# Side-chain changes at a nanobody interface with a DUF1904 protein

A phenylalanine closes the target sequence, placing an aromatic ring and the end of the chain together in the binding site. The target was a DUF1904 domain-containing protein from Pseudobdellovibrionaceae, and the binder was a nanobody (VHH). All structures and binding effects described here were computed, and none was measured.

Target sequence: MPHIRIRSLSDSAVQDLSASLPTELAKILNTPEDNFTIEKIATTFYRHGKSLPDGEGDPMIEFLWFDRGSEIRDAAAKKVTDLVRQHTTSEYIAVVFANLPPDHYYENGVKF

Starting nanobody: EVQLVESGGGLVQAGGSLRLSCVASGIKLRGYEVAWYRQPPGNERDWVATITSRYTGEADSVKGRFTVSRDNAKNTLYLQMNSLEPEDTATYYCWDNIRQIWGQGTLVTVSS

Computed backbone of the complex, before any changes:
């Protein structure tokens, strides 16, 4: 972990990002590249009674992770934004960090 | 409370090997993201290697020479350092990346 959830980008954009995000973020987090898990969440957004099909809303990238302090978070947010911008024409890219308490995380039934 | 205690530092000739230990108390090391950093004299701390529940990673400067490992029964993290060079001279620290806790450090001096 970290686990990265990506909304409102195409399958091909997420595939490309799955190659670049671990490489670049590992340098910032000082963690192995294989530690990152990336998923695409197919999402339809709704605004004022209209739907935005999957891939057509503003990109939203969500980290589920253990907190590493604001310096690392800010650097990660900037790097993610820079990389995602190469795959969208949207003016807005949201990067969100959801911090887990370490004792709320289990692997194979074993608490961290 | 969590404590990390490093040991195994000392004086070694260039080309030699040394094994550092980091003993944890107050937590089980299994499943945790724990790293080695080093601080050369008069310089900042540099990342050396990280071990997670599933993966390891090393800085480019030590890749192929240093190996991080864990012994869950002894609650101990290891750094095996081979082919040591004078540039590896530093105080080596164990770091819990999740709880942001440093050990006290162990000095490694590599003579030419």
């Amino acid at each position: 972990m970290p686990h990265i959830r990506i909304r409102s980008l195409s399958d091909s954009a997420v595939q490309d990002l799955s190659a670049s995000l671990p490489t670049e973020l590992a340098k910032i987090l000082n963690t192995p590249e294989d530690n990152f898990t990336i998923e695409k969440i197919a999402t339809t957004f709704y605004r004022h009674g209209k739907s935005l099909p999957d891939g057509e809303g503003d990109p939203m990238i969500e980290f589920l992770w253990f907190d590493r302090g604001s310096e690392i978070r800010d650097a990660a947010a900037k790097k993610v934004t820079d990389l995602v911008r190469q795959h969208t024409t949207s003016e807005y890219i949201a990067v969100v960090f959801a911090n887990l308490p370490p004792d709320h995380y289990y692997e194979n039934g074993v608490k961290f | 409370e969590v404590q990390l205690v490093e040991s195994g530092g000392g004086l070694v000739q260039a080309g030699g090997s040394l094994r550092l230990s980091c003993v944890a108390s107050g937590i089980k090391l299994r499943g945790y993201e724990v790293a080695w950093y080093r601080q050369p004299p008069g310089n900042e701390r540099d990342w050396v290697a990280t071990i997670t529940s599933r993966y390891t990673g090393e800085a480019d400067s030590v890749k192929g020479r240093f190996t991080v490992s864990r012994d869950n029964a002894k609650n101990t993290l290891y750094l095996q350092m081979n082919s040591l060079e004078p540039e590896d001279t530093a105080t080596y620290y164990c770091w819990d990346n999740i709880r942001q806790i440093w050990g006290q450090g162990t000095l490694v001096t590599v003579s030419s």

Residues are numbered sequentially along each chain, without an antibody numbering scheme. In the starting model, the binder's Y32 and S53 lay against that phenylalanine, target F112. Binder framework residues Y37 and W47 and CDR2 residues T50, T52 and Y55 met the target stretch from N30 to N35. Binder E33, in CDR1, hydrogen-bonded to target T31 and N35 and formed a salt bridge with target R68. Each trial made one change to the running best nanobody and was compared with it.

## CDR3 at the target's F66–G69 loop

Trial 1 made the change N97Q in CDR3, where the asparagine had only grazed target L29, D67 and R68. N97Q was predicted to improve binding to the target and was carried forward. The glutamine hydrogen-bonded to the backbone of target D67 and rested against R68. Its extra methylene probably brought the amide within reach of the loop.

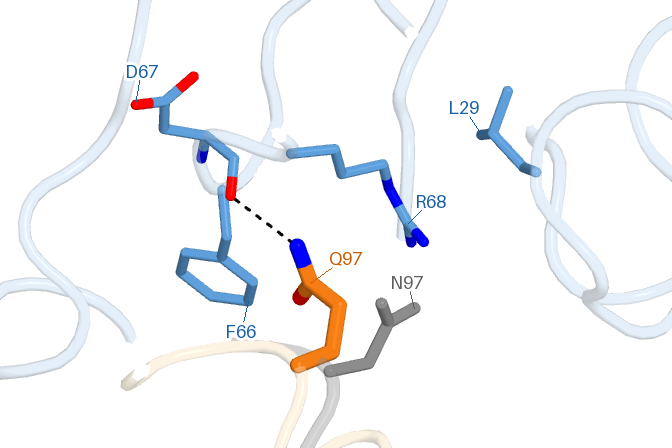
N97Q beside target L29, F66, D67 and R68, with the old side chain in gray, the new one in orange and target residues in blue. Dashes in these pictures mark polar contacts in a single prediction; the text follows the consensus of the predictions, so the two can differ.

## CDR2 at target E107 and D34

Trial 2 introduced S53H in CDR2, replacing a serine that hydrogen-bonded to target E107 and touched F112. Predicted engagement of the target by the S53H variant waned. The histidine kept both interactions and also pressed against E107, so the contacts alone did not explain the decline. The ring may have been too bulky for this position.

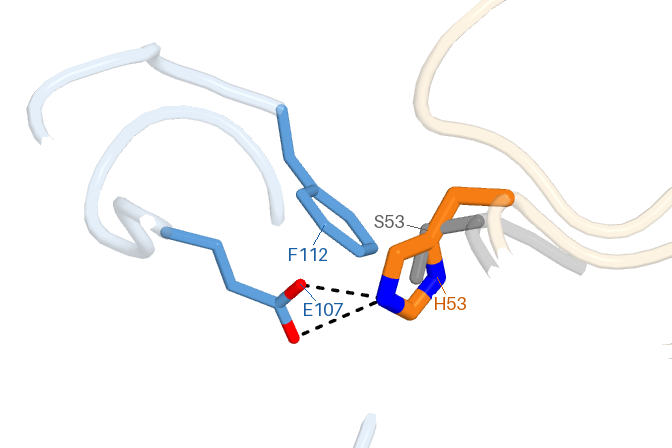
S53H with target E107 and F112.

Trial 3 tested S53R at the same serine beside target E107 and F112. The modelled complex bound less tightly than that of the running best. The arginine formed a salt bridge with target E107 and lay against both residues. The charge pair may not have repaid the cost of desolvating and ordering a long side chain.

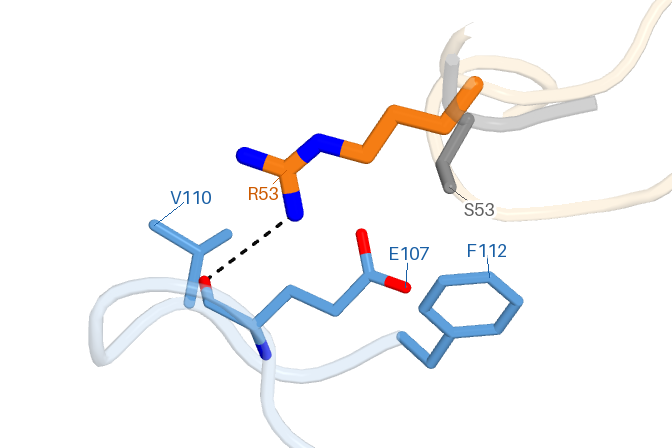
S53R with target E107, V110 and F112.

Trial 4, S53N, offered target E107 an amide in place of the serine hydroxyl. With this change in the binder, predicted affinity fell, and S53 was retained. The asparagine preserved the hydrogen bond to target E107 and the contact with F112, but binder T52 no longer touched target N35. Even a modest increase in size seemed to disturb the neighbouring part of CDR2.

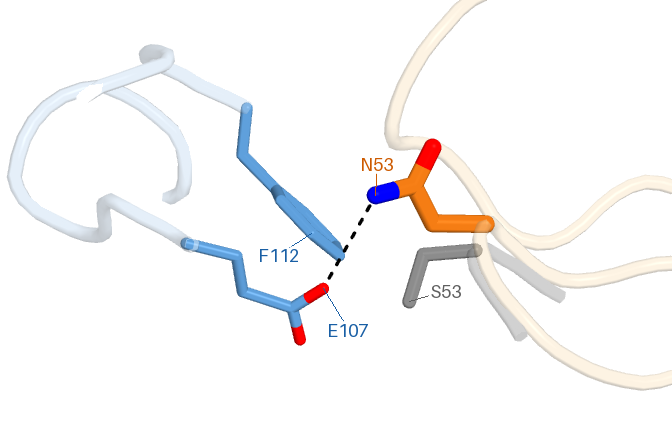
S53N with target E107 and F112.

Trial 5 made the change Y55N further along CDR2, where the tyrosine lay across target P32, D34 and N35. The variant's computed grip was about as tight as before, and the change was not adopted. The asparagine still touched target P32 and D34, lost N35 and gained a hydrogen bond to D34, while binder R54 formed a salt bridge with target E107. These polar gains may have roughly offset the loss of the ring.

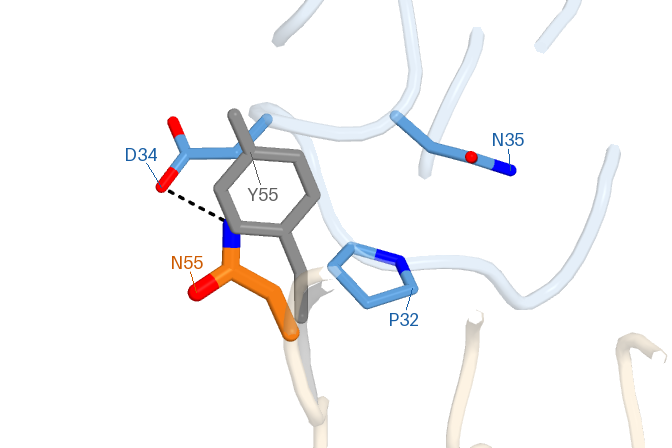
Y55N with target P32, D34 and N35.

Trial 6, Y55S, replaced the same tyrosine over target P32, D34 and N35. In the model, Y55S appeared to improve binding, and the running best became N97Q/Y55S. The serine gave up the ring's packing and hydrogen-bonded to target D34. Asparagine had also bonded to D34 without a net gain, so the advantage probably lay in doing so with a smaller side chain.

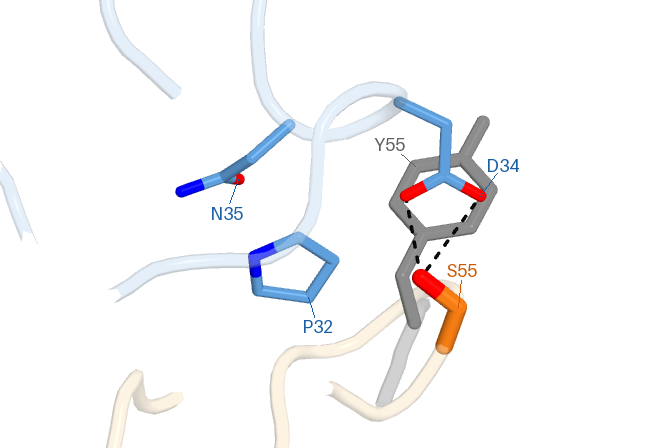
Y55S with target P32, D34 and N35.

## CDR3 at target F66, D67 and P102

Trial 7 tested I98A in CDR3, where the isoleucine of the running best sat against target F66, P102 and F112. Predicted engagement persisted essentially unchanged, and I98 stayed. The alanine still reached those residues. Binder Q97 gained hydrogen bonds to target R68 and the F66 backbone, and binder R99 bonded to the backbone of target F112. Either the isoleucine's bulk mattered little or its neighbours compensated for the loss.

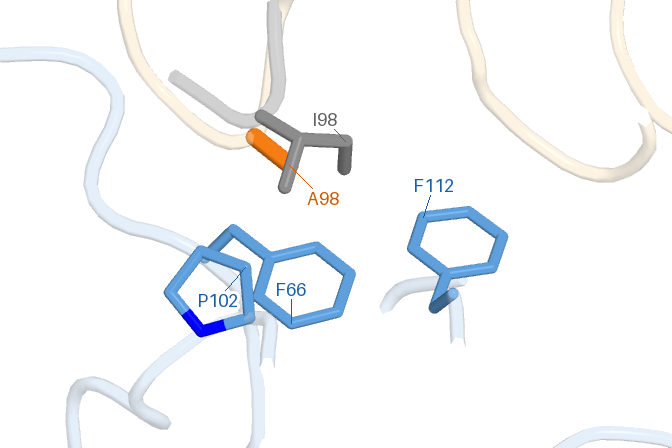
I98A with target F66, P102 and F112.

Trial 8 introduced Q100P at a CDR3 glutamine that hydrogen-bonded to the backbone of target D67. The resulting complex was predicted to bind less tightly than that of the running best. The proline made no lasting contact with the target, and binder I98 lost contact with target F112. Besides removing the hydrogen bond, proline's restricted backbone may have reshaped the loop.

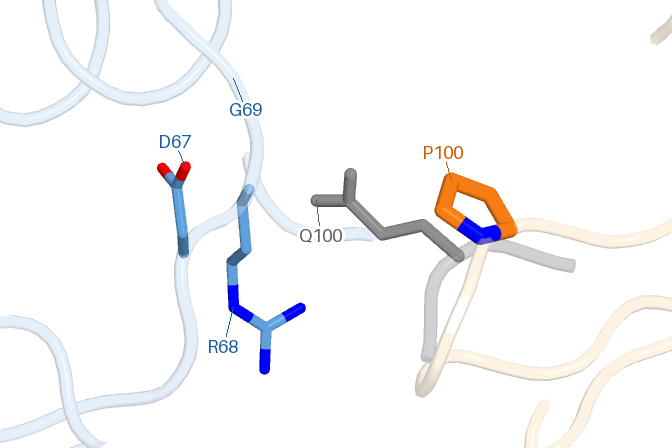
Q100P with target D67, R68 and G69.

## CDR2 around target P32 and D34

Trial 9 made the change G57F in CDR2, where the glycine only brushed target P32. With G57F in the binder, computed affinity fell. The phenylalanine spread over target A26, N30, T31 and P32. However, binder Y37 and W47 lost their hydrogen bonds to target N30, and binder T50 lost contact with target T31. The ring probably gained its packing by displacing more useful interactions.

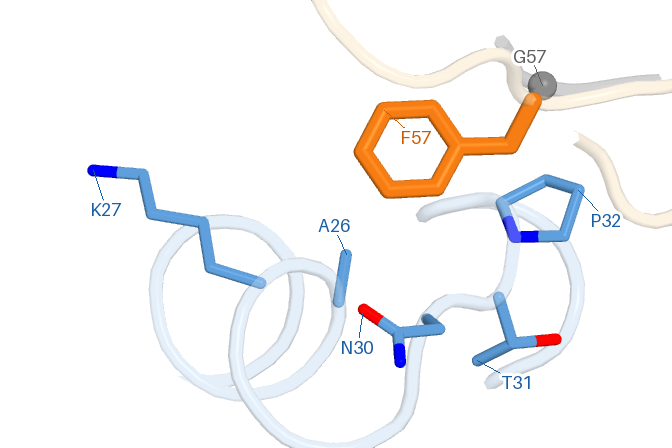
G57F with target A26, K27, N30, T31 and P32.

Trial 10, S55K, exchanged the CDR2 serine that hydrogen-bonded to target D34. The variant's predicted grip was far looser than before. The lysine leaned on target P32 and D34 but formed neither a hydrogen bond nor a salt bridge, and binder R30 lost contact with target V110. A nearby acid thus did not guarantee a charge pair. Since the bulky tyrosine had been tolerated better, size was probably only part of the problem, and an unpaired charge may have added to it.

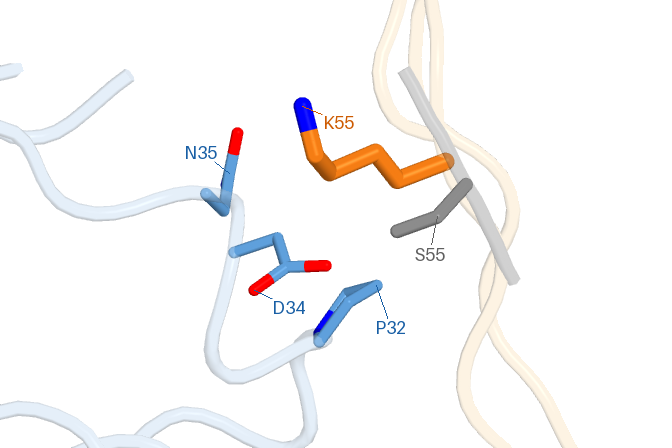
S55K with target P32, D34 and N35.

Trial 11 tested R54G at a CDR2 arginine in only glancing contact with target D34, T37 and E107. R54G appeared to impair modelled binding. The glycine had no persistent target contact, but so little was lost directly that the contacts offered a weak explanation. The arginine may have supplied longer-range attraction to the acidic residues, or glycine may have made the loop too flexible.

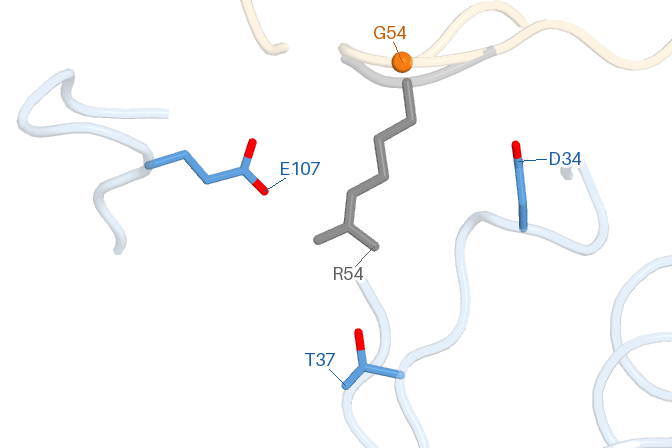
R54G with target D34, T37 and E107.

## CDR1 at target V110

Trial 12 introduced R30K in CDR1, where the arginine rested on target V110. Computed engagement by the R30K variant stayed about level, and the arginine was kept. The lysine preserved the charge but settled against no target residue, suggesting that the V110 contact contributed little.

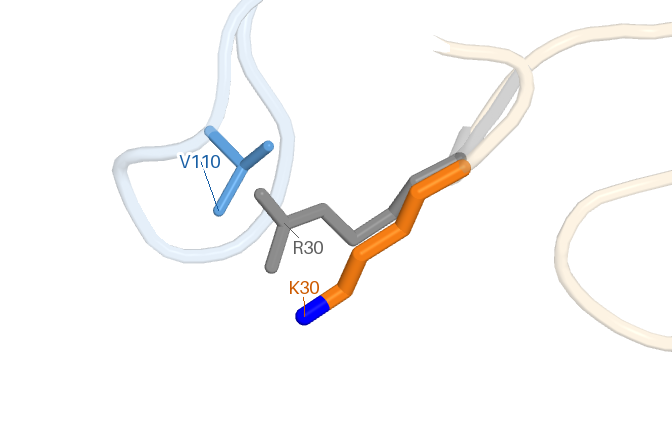
R30K with target V110.

## CDR2 along target N30–N35 and at E107

Trial 13 made the change T50G at a CDR2 threonine that hydrogen-bonded to the backbone of target N30 and fitted against T31 and P32. The modelled complex bound far less tightly than that of the running best. The glycine kept only a faint contact with target P32. Although binder W47 gained contact with target T31, binder S55 lost its hydrogen bond to target D34, and binder R30 and I98 parted from target V110 and F112, respectively. Losses across all the CDRs suggested that the threonine helped seat the whole nanobody.

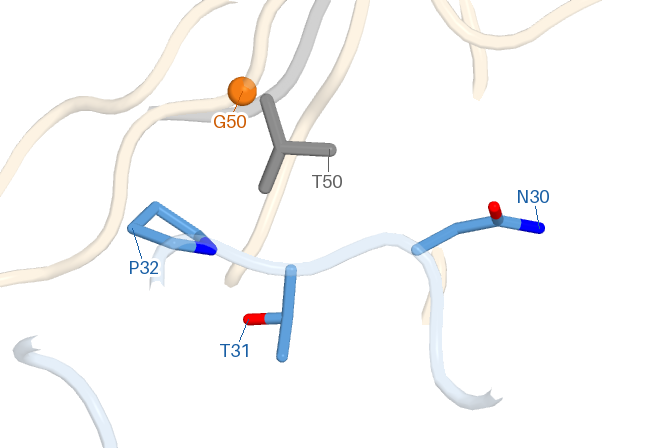
T50G with target N30, T31 and P32.

Trial 14, T52M, replaced the CDR2 threonine nestled against target P32 and N35. With T52M in the binder, predicted affinity fell sharply. The variant could not be placed reliably on the target, so no contacts could be assigned to the methionine. One possibility is that its long side chain did not fit a space suited to a short, branched one.

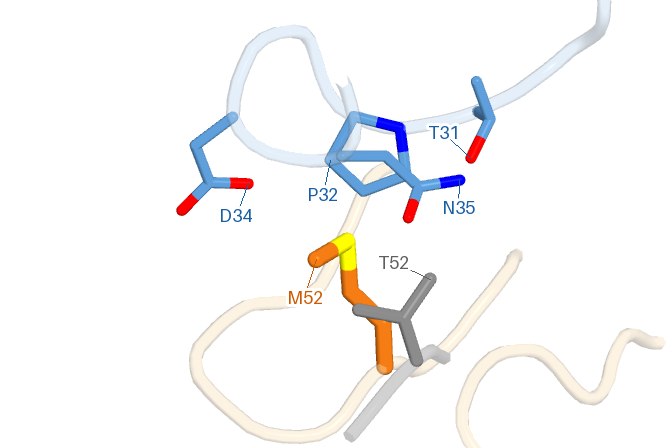
T52M with target T31, P32, D34 and N35.

Trial 15 tested S53K at the serine hydrogen-bonded to target E107. The variant's grip was predicted to be looser than before. The lysine formed a salt bridge with target E107, while binder R30 lost its apparently minor contact with target V110. As with arginine, a long cationic side chain seemed a poor substitute for the compact hydroxyl.

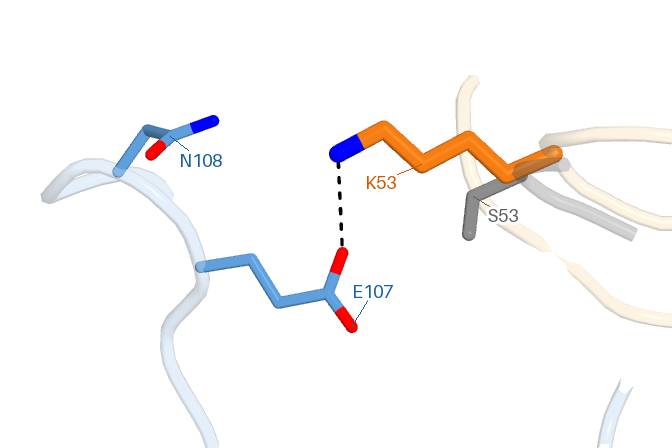
S53K with target E107 and N108.

## CDR1 and CDR2 at target F112

Trial 16 introduced Y32R in CDR1, where the tyrosine of the running best lay against target F112 and hydrogen-bonded to its backbone. Y32R was predicted to improve binding, and the running best became N97Q/Y55S/Y32R. The arginine kept both interactions with F112, and the new contacts arose elsewhere. Binder R54 settled against target D34, binder Q97 bonded to the backbone of target F66, and binder R99 formed a salt bridge with target D103.

A small shift in the nanobody's seating could account for these gains. The arginine may also have been attracted to the terminal carboxylate of target F112, although that charge would be absent if the natural chain continues beyond this sequence.

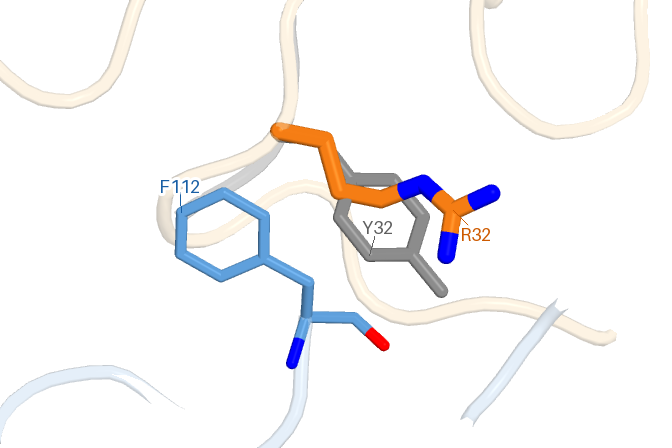
Y32R with target F112.

Trial 17 repeated S53R with binder R32 now present, the serine still bonding to target E107 and touching F112. Predicted engagement by this variant waned. The arginine paired with target E107 but lost F112. Binder Y37 and W47 also lost their hydrogen bonds to target N30, and binder R54 left target D34. Accommodating the long side chain probably unsettled other parts of the interface.

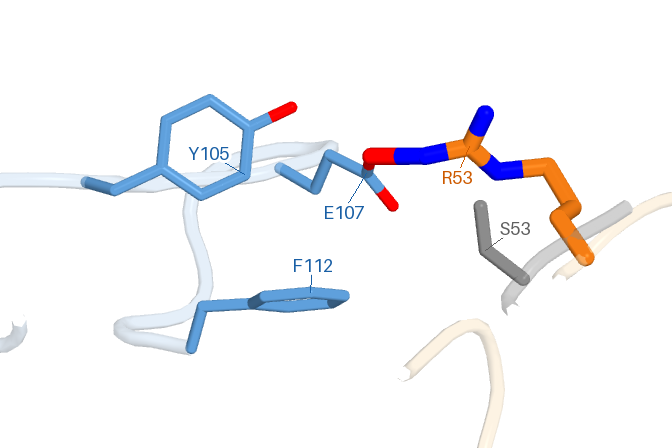
S53R with target Y105, E107 and F112.

## The outer edge of CDR1

Trial 18 made the change K28I at a CDR1 lysine that had no consistent partner on the target. The complex was predicted to bind about as tightly as that of the running best, and the change was not adopted. The isoleucine likewise found no partner, as expected for a position outside the interface.

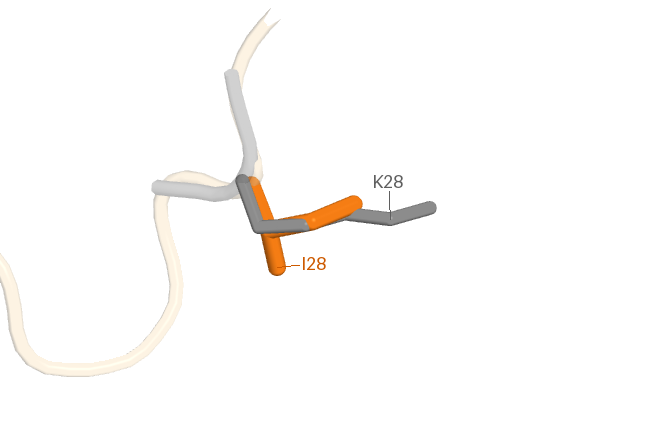
K28I, with no target residue near enough to be shown.

## The interface as a whole

The best design overall was Y32R/Y55S/N97Q. It was predicted to bind far better than the starting nanobody, and its interface was modelled with confidence.

Final nanobody: EVQLVESGGGLVQAGGSLRLSCVASGIKLRGREVAWYRQPPGNERDWVATITSRSTGEADSVKGRFTVSRDNAKNTLYLQMNSLEPEDTATYYCWDQIRQIWGQGTLVTVSS

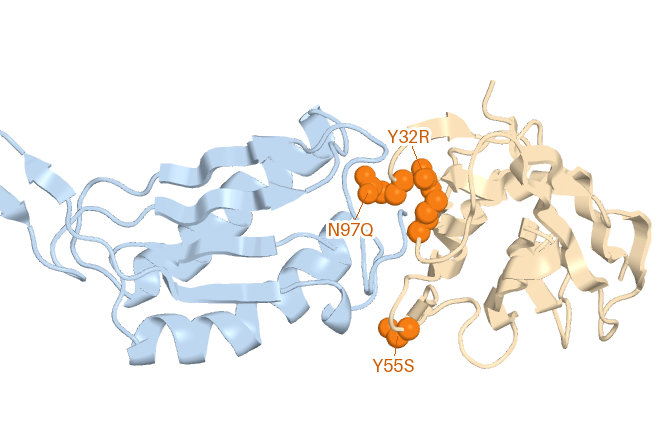
The final complex, with the target in pale blue, the binder in pale orange and side chains that differ from the start as orange spheres.

The predictions favored compact CDR2 side chains: threonines at binder positions 50 and 52 around target P32, and serines at 53 and 55 to hydrogen-bond with target E107 and D34. Longer polar side chains were favored elsewhere, with arginine at binder position 32 against target F112 and glutamines at 97 and 100 reaching the backbone of target D67. Arginine was also preferred to glycine at binder position 54. Binder E33, Y37 and W47 supplied polar contacts in both the starting and final models, but were never varied. Binder positions 28, 30 and 98 each tolerated the one replacement tried.

The predictions disfavored removing the side chain of binder T50, lengthening T52 to methionine and placing lysine at 55 most strongly. They also argued against a larger residue at binder position 53, an aromatic ring at 57 and proline at 100. Opposite the target's acidic residues, a well-placed serine at binder position 53 or 55 was consistently preferred to a long, positively charged side chain, even where that side chain formed a salt bridge.